A tryptophan in a surface loop, with a phenylalanine right after it, is the landmark of this site on an AA1-like domain-containing protein from Didymosphaeriaceae. The binder is a nanobody. Every structure and outcome here is a computed prediction that has not been tested experimentally.

Target: MHSQALLALAFSVLASASPTLQKRVSASITLFPDKNFGGAGYTIPFNIQGPTCVAATLPSSIDLKASSVRLSSHTGFNCRLVANRDCNIDHVNNATWFFNVDIPDLSTDDYMHMEDRVRSVTCTSV

Starting nanobody: EVQLVESGGGLVQAGGSLRLSCVASGIDVGIYALAWYRQPPGNERDWVATIYRKTILYADSVKGRFTVSRDNAKNTLYLQMNSLEPEDTATYYCWDMDSAIWGQGTLVTVSS

Numbering is sequential along each chain, with no antibody scheme. Initially, the nanobody's Ala33 and Met97 pack on that tryptophan, target Trp97, and its CDR2 reaches target Asp109, Asp110 and Tyr111. Each variant mutates the template, meaning the best nanobody so far.

Mutating alanine 33 to aspartate, lysine 54 to threonine and leucine 57 to tyrosine is predicted to be very harmful. No reliable pose emerges. Burying a charge where CDR1's Ala33 meets target Trp97 could be costly, but the two CDR2 mutations cannot be ruled out.

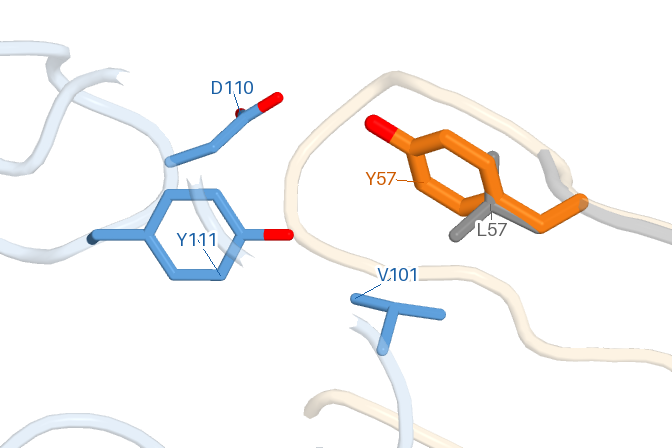
Leucine 57 to tyrosine, overlaid on the template's pose near target Val101, Asp110 and Tyr111, with the old side chain gray, the new one orange and the target blue. Only one of the repeated predictions is pictured each time, with dashes for its possible hydrogen bonds; only those that persist from model to model count as bonds in the text.

Alanine 33 to tryptophan, alone, is expected to give a much weaker binder. The complex becomes uncertain, probably because a methyl group fits against target Trp97 where a double ring cannot.

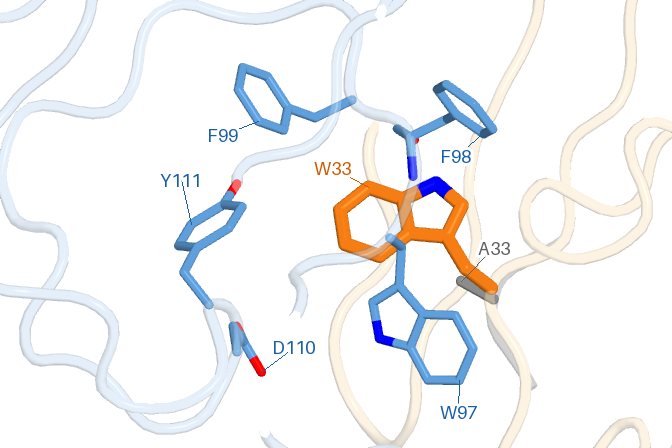
Alanine 33 to tryptophan, overlaid on the template's pose near target Trp97, Phe98 and Phe99.

Changing arginine 53 to serine is predicted to impair binding severely. This CDR2 arginine forms a salt bridge with target Asp109 and hydrogen-bonds to its backbone. Serine lacks both the charge and the reach, which may explain why no dependable pose remains.

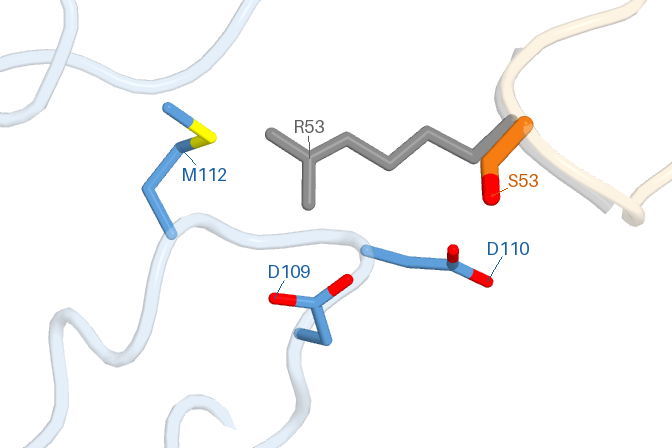
Arginine 53 to serine, overlaid on the template's pose near target Asp109 and Asp110.

Alanine 100 to arginine, in CDR3, is predicted to be very harmful. The alanine only grazes target Pro51 and Phe98, yet the variant has no convincing placement. A long, charged side chain may suit this nonpolar spot poorly.

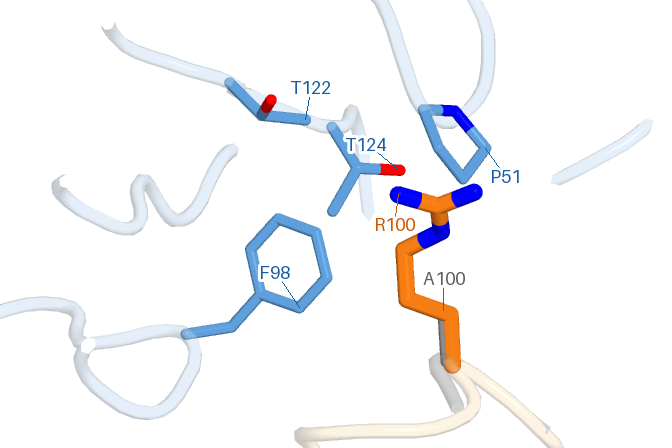
Alanine 100 to arginine, overlaid on the template's pose near target Pro51 and Phe98.

With arginine 53 to threonine, lysine 54 to asparagine and threonine 55 to tyrosine, the nanobody is expected to be a far weaker binder. Its pose is unresolved. Together these remove two positive charges beside the target's aspartates and the threonine that hydrogen-bonds to target Asp110.

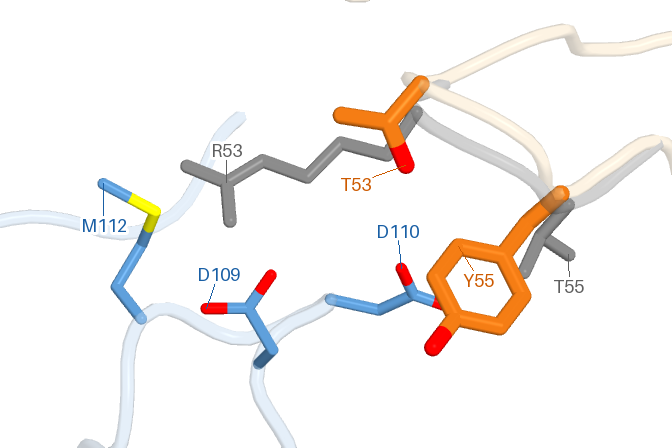
Arginine 53 to threonine and threonine 55 to tyrosine, overlaid on the template's pose near target Asp109 and Asp110.

Combining tyrosine 32 to phenylalanine, tyrosine 52 to threonine and methionine 97 to threonine is predicted to improve binding, and all three enter the template. In CDR2, Tyr52 lay against target Asp110 and Tyr111, hydrogen-bonding to the latter. The smaller Thr52 instead packs on target Trp97 and hydrogen-bonds to Asp110, while the neighbouring Lys54 settles against target Asp109.

In CDR3, Thr97 keeps methionine's packing and backbone hydrogen bond with target Phe98, but loses its packing on Trp97. CDR1's Phe32 gives up a faint touch on that same tryptophan. A snugger CDR2 is a plausible explanation, though no mutation is isolated.

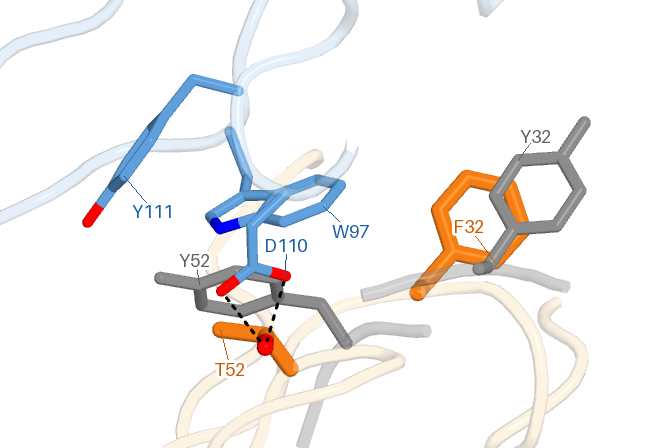
Tyrosine 52 to threonine and tyrosine 32 to phenylalanine, with target Trp97, Asp110 and Tyr111.

Trimming alanine 100 to glycine is predicted to impair binding. The light contacts with target Pro51 and Phe98 disappear, and glycine may also loosen CDR3.

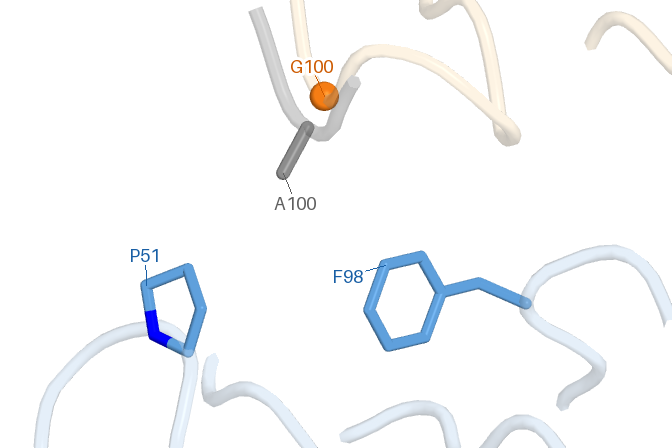
Alanine 100 to glycine, with target Pro51 and Phe98.

Threonine 55 to valine is expected to make a weaker binder. Valine has nearly the same shape but no hydroxyl, so the hydrogen bond to target Asp110 becomes a glancing contact. Lys54 now packs on that aspartate, apparently without compensating.

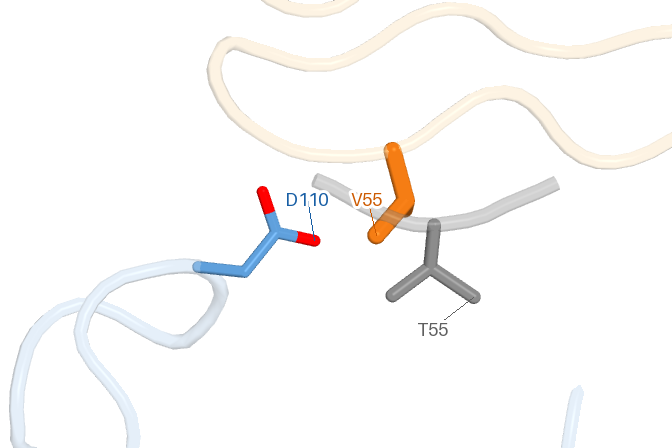
Threonine 55 to valine, with target Asp110.

Replacing tryptophan 95 with isoleucine is predicted to be very harmful. This CDR3 ring spans target Asn78, Phe98, Thr124 and Val126. Isoleucine is hydrophobic too, but presumably too small to cover them, and no trustworthy pose is found.

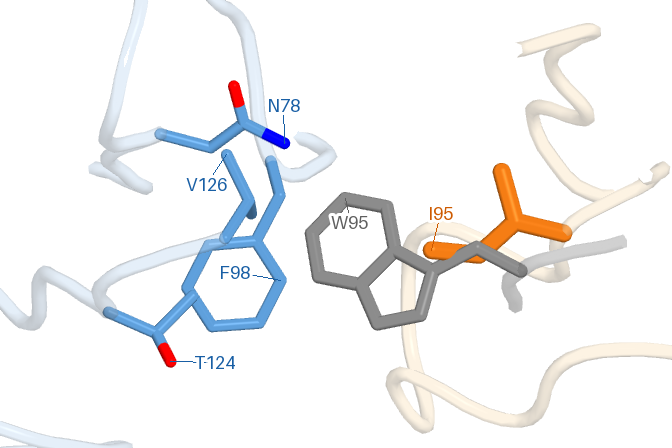
Tryptophan 95 to isoleucine, with target Asn78, Phe98, Thr124 and Val126.

Arginine 53 to asparagine is predicted to impair binding. The salt bridge to target Asp109 goes, leaving a brush with Asp110. The nanobody's Arg45 gains a hydrogen bond to target Thr20 and its Lys54 packs on target Asp110, but neither seems to replace the charge pair.

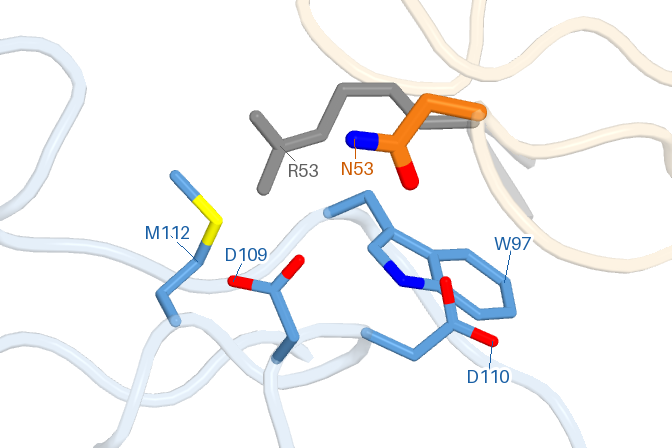
Arginine 53 to asparagine, with target Trp97, Asp109 and Asp110.

The variant carrying alanine 33 to proline, threonine 52 to lysine and arginine 53 to tyrosine is expected to be a weaker binder. Pro33 still packs on target Trp97, and Tyr53 joins it there at the expense of the Asp109 salt bridge. Lys52 trades threonine's contacts for a hydrogen bond to target Tyr111. The nanobody also loses packing from Leu57 on target Val101 and from Thr97 on target Phe98, so the cost may be shared.

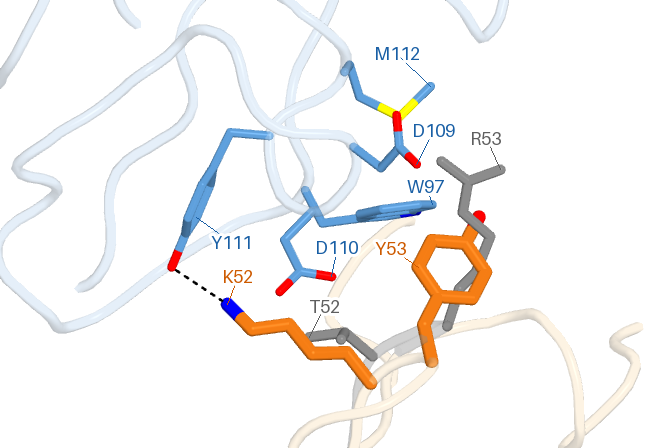
Arginine 53 to tyrosine and threonine 52 to lysine, with target Trp97, Asp109, Asp110 and Tyr111.

Taking threonine 52 to tyrosine, threonine 97 to tyrosine and alanine 100 to glutamine is predicted to impair binding severely. No clear pose survives. The starting design accommodates Tyr52, so crowding of target Phe98 by the other two seems the likelier cause.

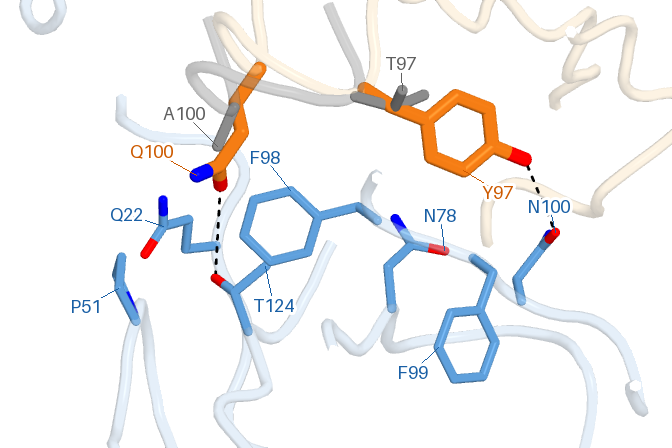
Threonine 97 to tyrosine and alanine 100 to glutamine, with target residues including Pro51, Phe98 and Phe99.

Aspartate 98 to tryptophan is predicted to be helpful, and it joins the template. This CDR3 position loses its salt bridge to target Arg80 but keeps the backbone hydrogen bond. The new ring packs on target Arg80, Ile89, Val92, Ala95, Thr96 and Trp97. Covering this largely nonpolar patch appears to be worth more than the charge pair.

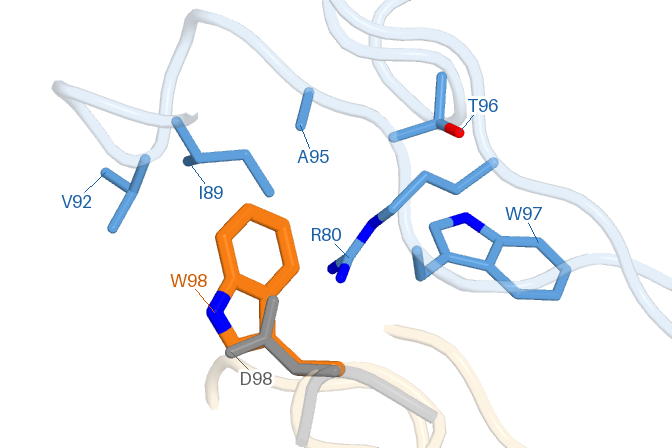
Aspartate 98 to tryptophan, with target Arg80, Ile89, Val92, Ala95, Thr96 and Trp97.

Mutating phenylalanine 32 to tyrosine, tryptophan 98 to aspartate and serine 99 to asparagine is expected to give a much weaker binder. The salt bridge to target Arg80 returns, but the ring's packing goes, as does the hydrogen bond from the nanobody's Arg53 to the target Asp109 backbone. Positions 32 and 99 have little or no target contact either way, making the lost tryptophan the main suspect.

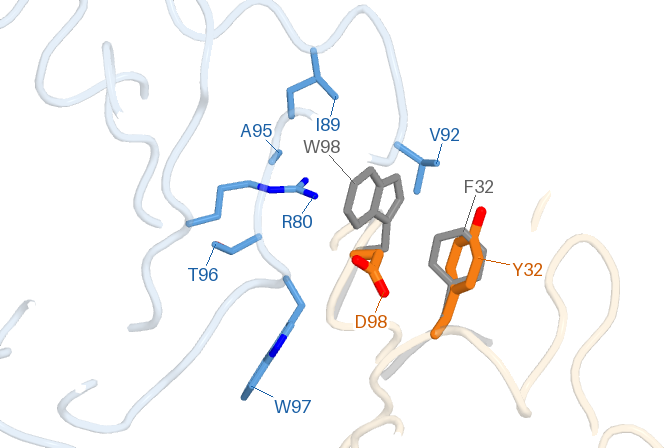
Tryptophan 98 to aspartate and phenylalanine 32 to tyrosine, with target residues including Arg80, Ile89, Val92 and Trp97.

Together, phenylalanine 32 to tyrosine, leucine 57 to isoleucine and alanine 100 to tryptophan are predicted to be very harmful. Trp100 packs on target Pro51 as well as the Phe98 that alanine already meets. Ile57 skims target Val101 and Tyr111, and Tyr32 loses a faint contact with target Val92. These contacts do not explain so large a drop.

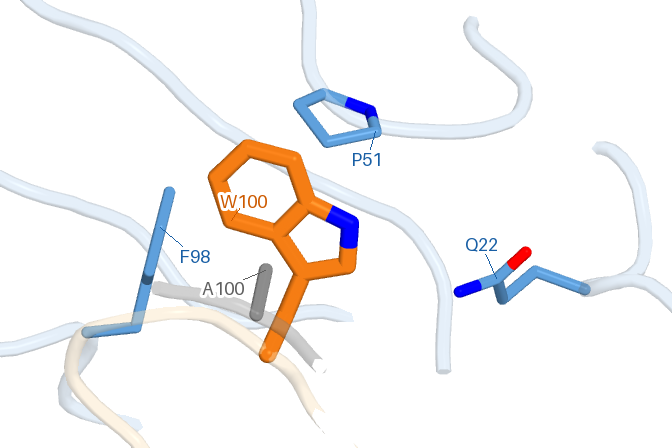
Alanine 100 to tryptophan, with target Gln22, Pro51 and Phe98.

Leucine 57 to tyrosine, alone, is predicted to be harmless but no real gain, so the template keeps leucine. Tyrosine packs more fully on target Val101 and hydrogen-bonds to Tyr111, while the nanobody's Arg53 loses its bond to the target Asp109 backbone. These effects may cancel. Although the template has changed, this suggests the first variant suffers from its other mutations.

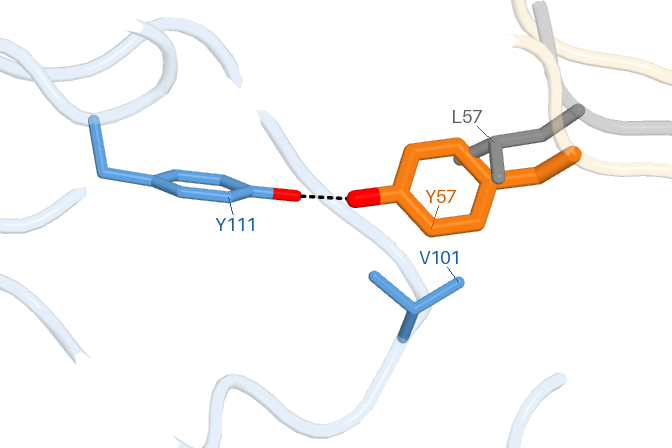
Leucine 57 to tyrosine, with target Val101 and Tyr111.

Changing threonine 52 to asparagine, threonine 97 to phenylalanine and tryptophan 98 to threonine is predicted to impair binding severely. All three original side chains pack on target Trp97, and the variant has no credible pose, so their shares cannot be separated.

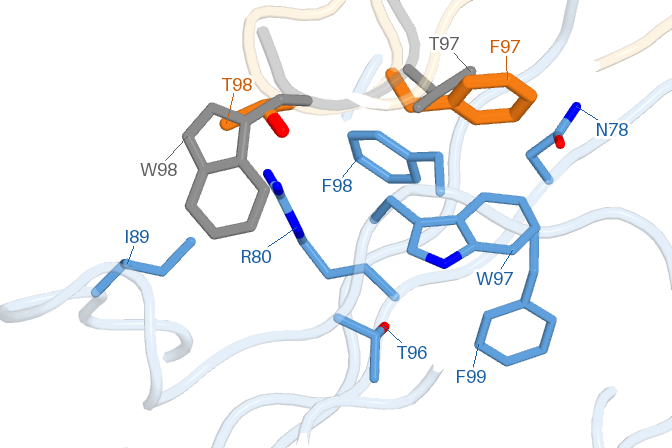
Tryptophan 98 to threonine and threonine 97 to phenylalanine, overlaid on the template's pose near target Arg80, Trp97 and Phe98.

The best design overall carries tyrosine 32 to phenylalanine, tyrosine 52 to threonine, methionine 97 to threonine and aspartate 98 to tryptophan. It is expected to be a much stronger binder than the start, and its interface is modelled with confidence.

Final nanobody: EVQLVESGGGLVQAGGSLRLSCVASGIDVGIFALAWYRQPPGNERDWVATITRKTILYADSVKGRFTVSRDNAKNTLYLQMNSLEPEDTATYYCWDTWSAIWGQGTLVTVSS

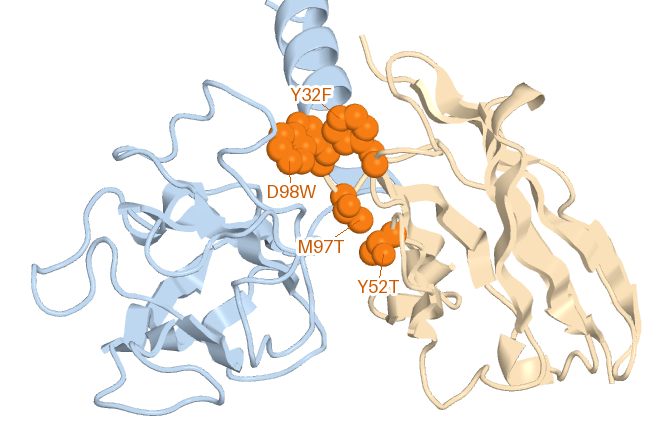
The final complex, with the target pale blue, the nanobody pale orange and side chains that differ from the start as orange spheres.

For this target, the predictions favor two large aromatics in CDR3: Trp95 across target Asn78, Phe98, Thr124 and Val126, and Trp98 on the patch beside target Arg80. Around target Trp97 and Phe98 they favor small side chains, namely alanine at nanobody positions 33 and 100 and threonine at 52 and 97, although those threonines are only ever introduced together. Thr97 also pairs its backbone with that of target Phe98.

Target Asp109 and Asp110 call for positive charge and hydrogen-bond donors. The nanobody's Arg53 and Lys54 form salt bridges with the first, and its Thr52 and Thr55 offer hydroxyls to the second. Framework residues Tyr37, Glu44, Arg45, Trp47 and Trp102 complete the interface but are untested, and position 57 accepts leucine or tyrosine. The predictions argue against bulk at 33, either enlarging or removing the side chain at 100, shrinking either CDR3 tryptophan, and giving up the charge at 53 or the hydroxyl at 55.